Scientist: The target is the Type I restriction enzyme R protein N-terminal domain-containing protein from Bacteroidota.

Target sequence: MQLKFPTYKFKTKSEQNTNYVFDIVRKKYVVLTPEEWVRQHVLHYLTLDKNYPYSLLAVERGLNVNGRKKRFDVLAFNKNGQPQLLIECKSPDIEINIAVFEQIAVYNSAFGVKQLLVTNGLQHIVVQYTADFKEYTFLEDVPEWESDVLM

Starting nanobody: AVQLQASGGGFVQPGGSLRLSCAASGFTFSRYAMNWFRQAPGKEREFVSEILAGDGSTYYADSVKGRFTISRDNSKNTVYLQMNSLRAEDTATYYCAKPRGIGSIPPPKYYWGQGTQVTVSS

The two are predicted to dock like this:
């Protein structure tokens, strides 16, 4: 299924009627579900198109963020090792209407991560929270990760 | 820099056909979705069609569905719009476009090509 991302070359394999995709962050094959397909596109977008370092991404991990424990789909860290972008992935067949998005945004505001991406691979909603996390503004894209390359 | 050059417009009678082309440069064409929009005099620019990279999934505005076909040739860095069964209301300047980002809200901004005029008149 083609998603609304740039295209990438994925490493895939099939074993006993189960499809797998290589996760470039976790460096292992994972079962290729519709949601995993979205997650893997996010990882490629962040690393290949937005310059996020692999070492600053966490995938499906239980992490302590802002004094709260949560299992995140994807979490990206800034140069200082602080959580900067929180990503929620859904299967492409799950519509992200405004009511669904608002519930996710309210829930995730408690973790103190300034930027949120909610995506089903066909719809992508990117926001930046205000400093008090009571409101947010929509962004046109995931922000590019800062580069250390000096000219 | 992203450059998009649309061509193939002209005068055509109702019921006729035209094929628009858009040559692209300044990015890895085969990796990105491409779009067609149109703008009639006195109206806002409106979506016509989109073709995704990869498997080439296509989307159409209701007003053109079944009459227009978007396609691409990655070896030529070119996107096409085949317009059949043309009507007077299809008269517009047609623009090819490349999305600037992936966000769905607000509606995406685009890199725009130069337009090509399509005039459908008896």
């Amino acid at each position: 299924m083609q998603l609304k991302f740039p295209t990438y070359k994925f490493k895939t394999k099939s074993e006993q009627n189960t499809n797998y995709v290589f996760d470039i962050v976790r460096k292992k094959y994972v079962v290729l579900t519709p949601e995993e397909w979205v997650r893997q596109h996010v990882l490629h977008y962040l690393t290949l198109d937005k310059n996020y370092p692999y070492s600053l991404l966490a995938v499906e991990r239980g992490l302590n963020v802002n004094g709260r424990k949560k299992r995140f789909d994807v979490l990206a860290f800034n140069k200082n090792g602080q959580p900067q972008l929180l990503i929620e992935c859904k299967s492409p067949d799950i519509e992200i209407n405004i009511a669904v998005f608002e519930q996710i945004a309210v829930y995730n505001s408690a973790f103190g991560v300034k930027q949120l991406l909610v995506t089903n691979g066909l719809q992508h909603i990117v926001v930046q929270y205000t400093a008090d996390f009571k409101e947010y503004t929509f962004l046109e894209d995931v922000p590019e990760w800062e580069s250390d390359v000096l000219m | 820099a992203v450059q998009l050059q649309a061509s193939g417009g002209g005068f055509v009678q109702p019921g006729g056909s035209l094929r628009l082309s858009c040559a692209a440069s300044g990015f890895t064409f085969s990796r990105y979705a491409m779009n067609w929009f149109r703008q009639a005099p006195g109206k806002e620019r409106e979506f016509v069609s989109e073709i995704l990279a990869g498997d080439g999934s296509t989307y159409y505005a209701d007003s053109v569905k079944g009459r227009f076909t978007i396609s691409r040739d990655n070896s030529k860095n070119t996107v096409y719009l085949q317009m059949n069964s043309l009507r007077a209301e299809d008269t517009a300047t047609y623009y090819c476009a490349k999305p600037r980002g992936i966000g769905s809200i607000p509606p995406p901004k685009y890199y725009w090509g130069q337009g090509t005029q399509v005039t459908v008149s008896s």

Colleague: All structures and effects here are computed predictions, judged at the interface rather than measured.

Scientist: Numbering each chain sequentially, what does the nanobody swap S104T do?

Colleague: S104, in CDR3, hydrogen-bonds to the backbone of target H124. The swap is predicted to destabilize the complex relative to the start, our reference. Threonine rests against target H124 and E140 and bonds to the L139 and E140 backbone instead, so its extra methyl may shift the loop.

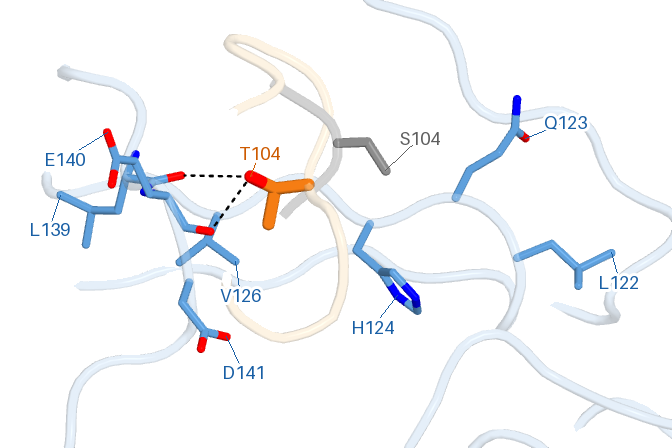
S104T, old side chain gray and new orange, with target residues including H124, L139 and E140 in blue. Here and below, any dashes link polar atoms that lie close in one sampled model; a bond that most other predictions lack is treated as absent in the text.

Scientist: What about R31E, in CDR1?

Colleague: R31 lies against target P6, hydrogen-bonds to T7 and forms a salt bridge with D49. Glutamate is predicted to destabilize the complex greatly. No reliable pose emerges, plausibly because it repels target D49.

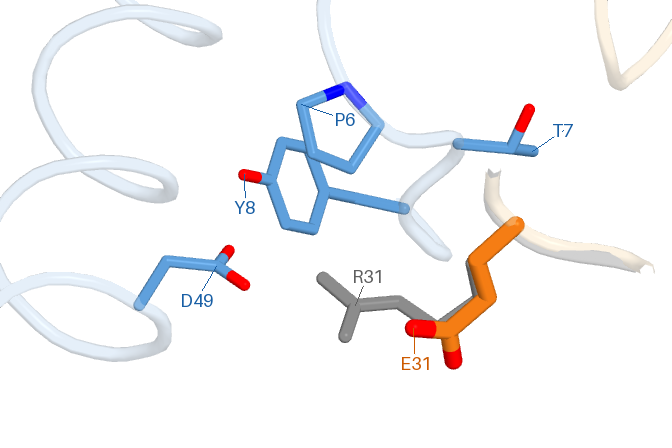
R31E beside target P6, T7 and D49.

Scientist: And S104K, replacing the serine that bonds to target H124?

Colleague: The prediction is a less stable complex. Lysine keeps the bond between backbones and touches target Q123, but serine's side-chain bond is gone, which may be the cost.

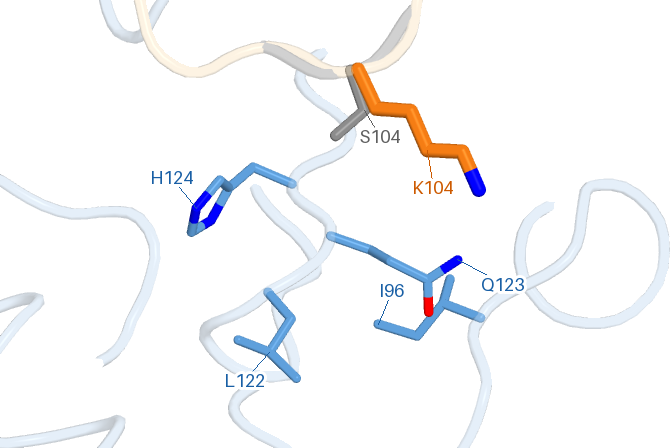
S104K with target Q123 and H124.

Scientist: How does G54D fare?

Colleague: This CDR2 glycine only grazes target Q2 and T7. Strong destabilization is predicted, and the nanobody cannot be placed with confidence. The turn may need a backbone shape that favors glycine.

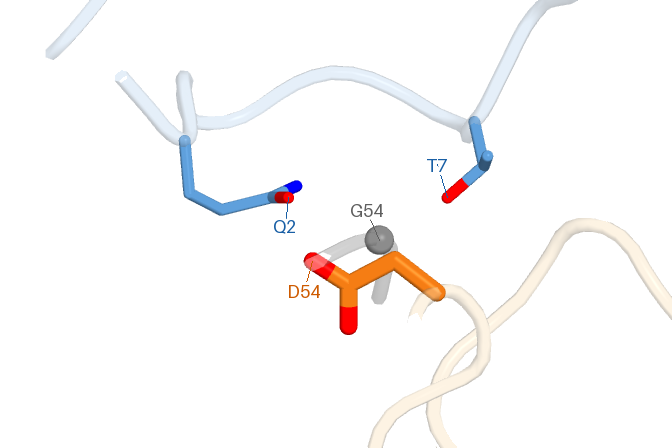
G54D near target Q2 and T7.

Scientist: What happens with G101R, in CDR3?

Colleague: G101 brushes target E140 and D141. Arginine is predicted to destabilize the complex severely, leaving no dependable pose. Despite the acidic neighbors, there may be no room for a large side chain.

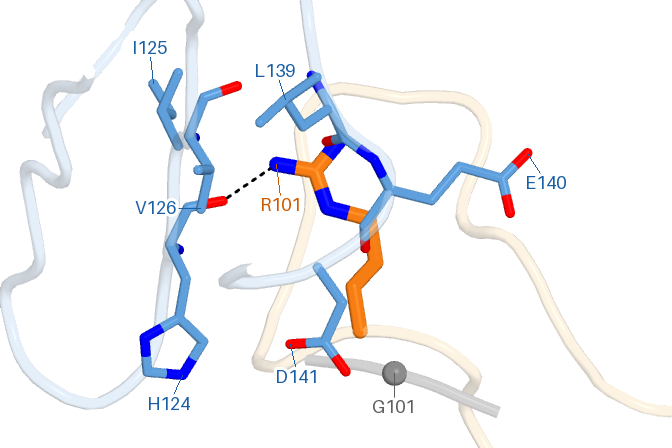
G101R with target H124, E140 and D141.

Scientist: And I102L, next door?

Colleague: I102 nestles against target F5, Y45 and H124. This step is predicted to be strongly destabilizing. The binding geometry becomes uncertain; since leucine is similarly sized and hydrophobic, the site probably discriminates by branching.

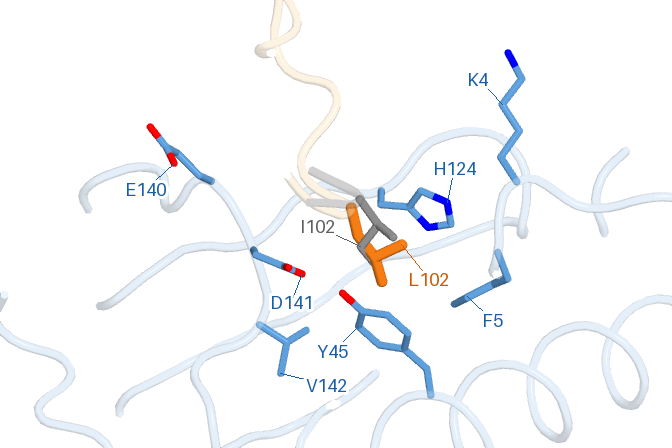
I102L among target F5, Y45 and H124.

Scientist: What does R31M do to the position contacting target P6, T7 and D49?

Colleague: It is predicted to destabilize the complex greatly, with no trustworthy pose. Methionine is long but neutral, suggesting that arginine's charge and hydrogen bonds matter beyond its length.

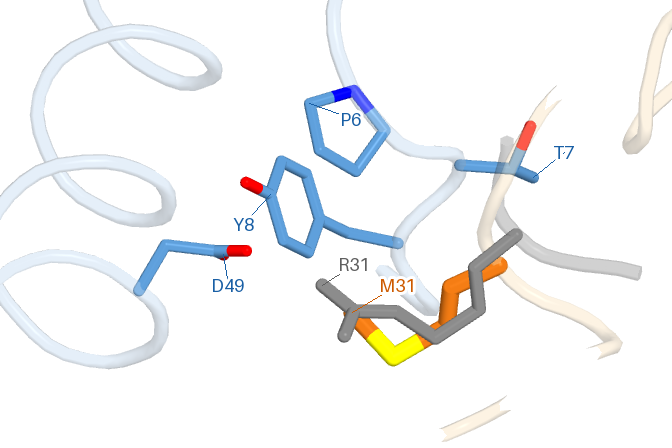
R31M beside target P6, T7 and D49.

Scientist: How about P107K?

Colleague: P107, in CDR3, has no consistent target contact. The swap is predicted to stabilize the complex and joins the reference. Lysine finds no steady partner either, but binder R100 gains a salt bridge with target E140, and binder I105 reaches target I98. Binder Y32 loses its bond to target D49, and binder A53 its packing against target T7. Removing proline may let the loop settle differently.

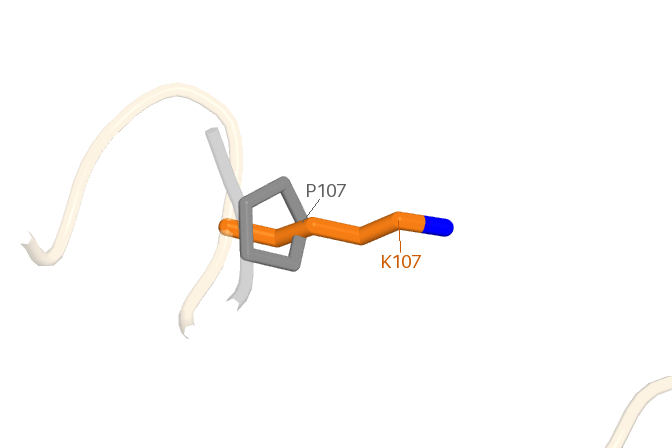
P107K, with no target residue close enough to draw.

Scientist: What comes of R31Y+Y32K+R100K?

Colleague: R31 holds target P6, T7 and D49, Y32 touches target P6, and R100 pairs with target E140. Together the swaps are predicted to destabilize the complex. Y31 makes scant contact, K32 takes over the salt bridge to target D49, and K100 merely rests against target E140. The lost arginine bonds may be responsible, though no swap is isolated.

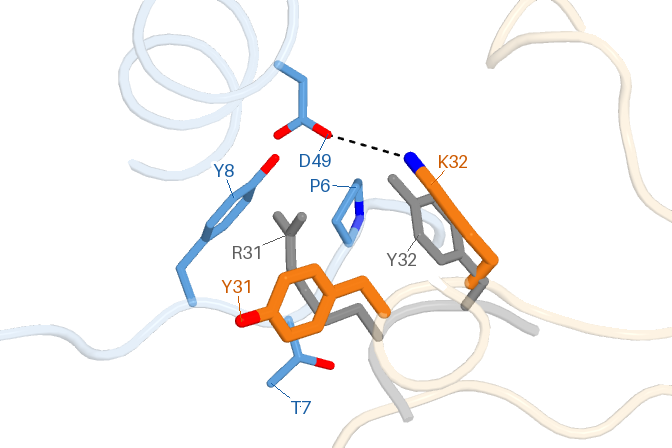
R31Y+Y32K with target P6, T7 and D49.

Scientist: And G54L+G101I+S104A?

Colleague: G54 skims target Q2 and T7, G101 skims target E140 and D141, and S104 bonds to target H124. A large loss of stability is predicted, without a reliable pose. That fits both glycines needing to stay small, but the blame cannot be divided.

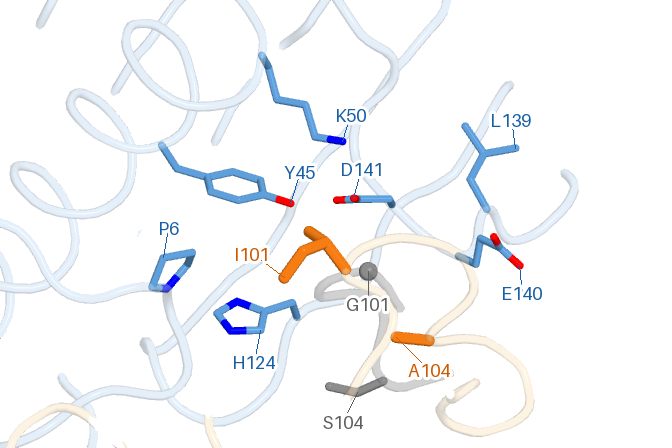
G101I+S104A laid onto the earlier design's pose, near target H124, E140 and D141.

Scientist: What about A53G, in CDR2?

Colleague: In the reference, A53 hardly touches target Q2 and T7. Predicted stability is essentially unchanged, so the reference stays. Glycine makes the same faint contacts, suggesting the methyl contributes little.

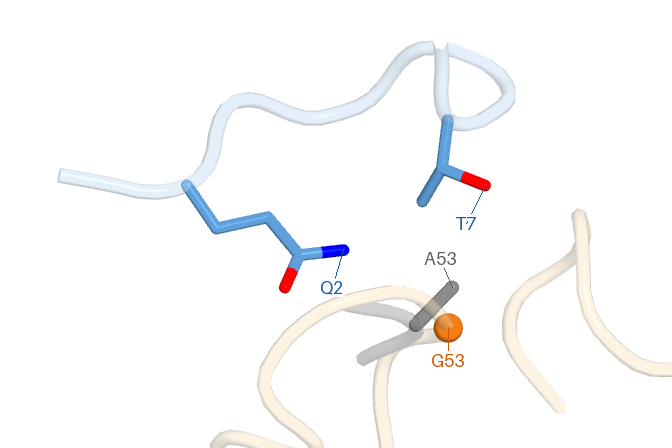
A53G near target Q2 and T7.

Scientist: How does I102Y fare, where isoleucine meets target F5, Y45 and H124?

Colleague: It is predicted to destabilize the complex sharply. Tyrosine keeps those partners and adds target K4 and P6, while binder P106 loses target F138. The bulky ring may displace the loop, so touching more need not mean fitting better.

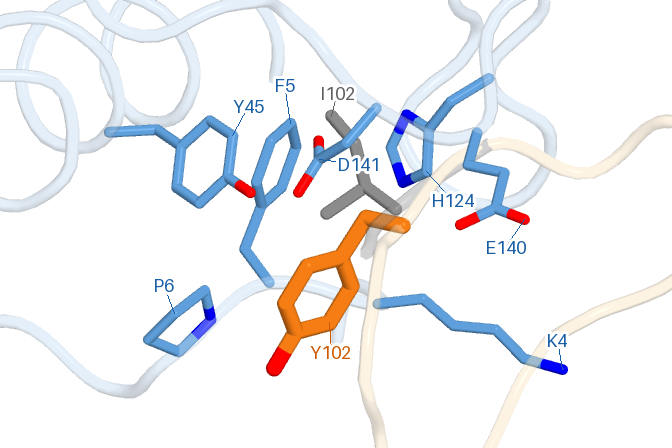
I102Y among target K4, F5, P6, Y45 and H124.

Scientist: And R31Y+I102H+S104L?

Colleague: R31 engages target P6, T7 and D49, I102 the target's aromatic cluster, and S104 target H124. The combination is predicted to destabilize the complex heavily. Its pose is unresolved, and any of the swaps could contribute, since each position is sensitive alone.

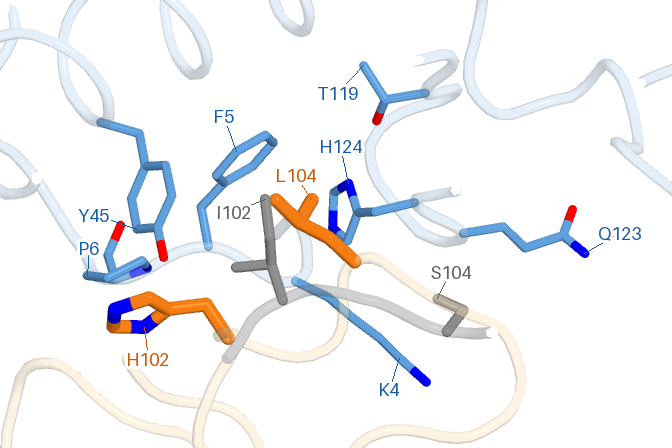
I102H+S104L laid onto the earlier design's pose, with target F5, Y45 and H124.

Scientist: What does S30G do?

Colleague: S30, in CDR1, grazes target T7. The step leaves predicted stability about level and is not kept. Glycine grazes the same residue, so this position seems peripheral.

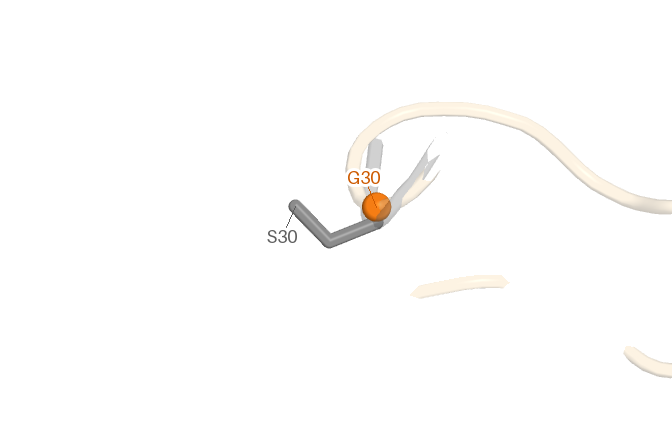
S30G, with no target residue near enough to show.

Scientist: What about A53G+P99L+P106F?

Colleague: A53 brushes target Q2 and T7; in CDR3, P99 has no steady partner and P106 lies against target F138. This step is predicted to stabilize the complex and becomes the reference. F106 spans target I98, I125 and F138, G53's backbone bonds to target Q2, and L99 still lacks a partner.

CDR3's bonds also rearrange: I102 gains one to target Y45, S104 trades a bond to target H124 for one to V126, and binder R100 and G103 lose theirs to target E140. Better coverage of the hydrophobic patch is a plausible reason, but phenylalanine cannot take sole credit.

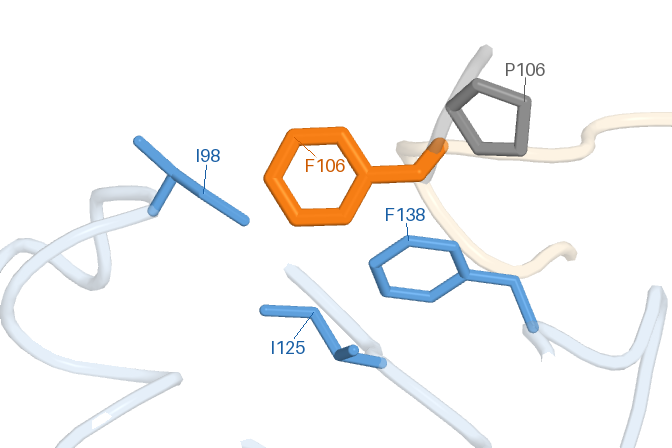
P106F with target I98, I125 and F138.

Scientist: And I102R+I105W+K109N, all in CDR3?

Colleague: I102 sits against target F5, Y45 and H124, I105 contacts target Q123 through I125, and K109 pairs with target E140. Severe destabilization is predicted, with no credible pose. Buried charge, excess bulk or the lost salt bridge could each contribute.

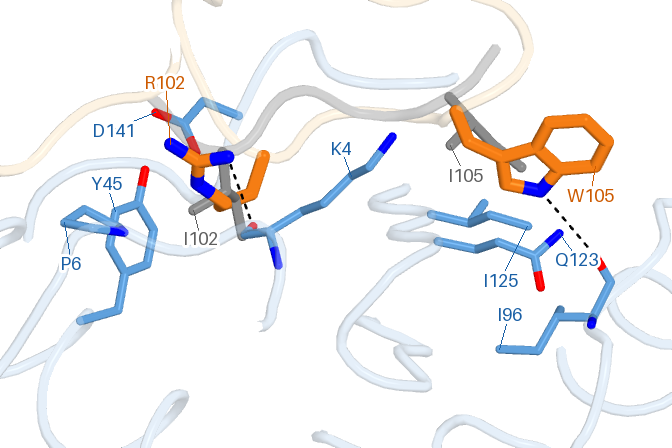
I102R+I105W with target Y45, Q123 and I125.

Scientist: How does D55N fare?

Colleague: D55, in CDR2, touches target Q2 and bonds to it through the backbone. The swap is predicted to stabilize the complex and enters the reference. N55 has no steady contact, while binder S57's backbone now bonds to target Q2. Removing the charge may reshape the turn, but the contacts do not clearly explain the gain.

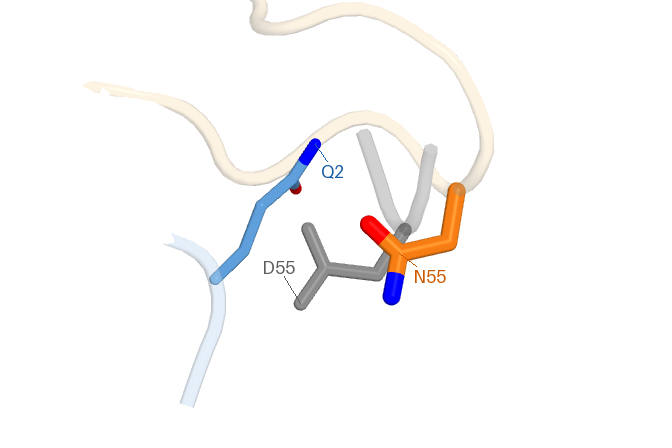
D55N near target Q2.

Scientist: Which design comes out best overall?

Colleague: The one carrying A53G+D55N+P99L+P106F+P107K, predicted to form a far more stable complex than the start, with a confidently modelled interface.

Its sequence: AVQLQASGGGFVQPGGSLRLSCAASGFTFSRYAMNWFRQAPGKEREFVSEILGGNGSTYYADSVKGRFTISRDNSKNTVYLQMNSLRAEDTATYYCAKLRGIGSIFKPKYYWGQGTQVTVSS

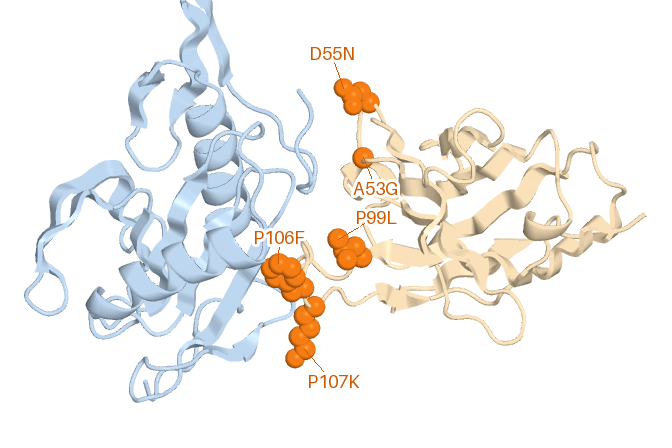
The final complex, target pale blue and binder pale orange, with side chains that differ from the start as orange spheres.

Scientist: So what does this target want from a binder?

Colleague: The predictions favor arginine at binder position 31, bonding to target T7 and D49, and isoleucine at 102, fitted against target F5, Y45 and H124. They favor a small serine at 104 for bonds to the target's backbone. In the best design, hydrophobic I105 and F106 cover the patch around target I125, while K107 and K109 lie against target E140. Binder E50, L52 and Y59 surround target K4, and the CDR2 backbone holds target Q2, with asparagine preferred over aspartate at 55. Lysine is preferred over proline at 107.

They disfavor removing the positive charge at 31, reshaping or enlarging 102, and putting larger residues at 104. They also argue against replacing the glycines at 54 and 101, however little those touch the target.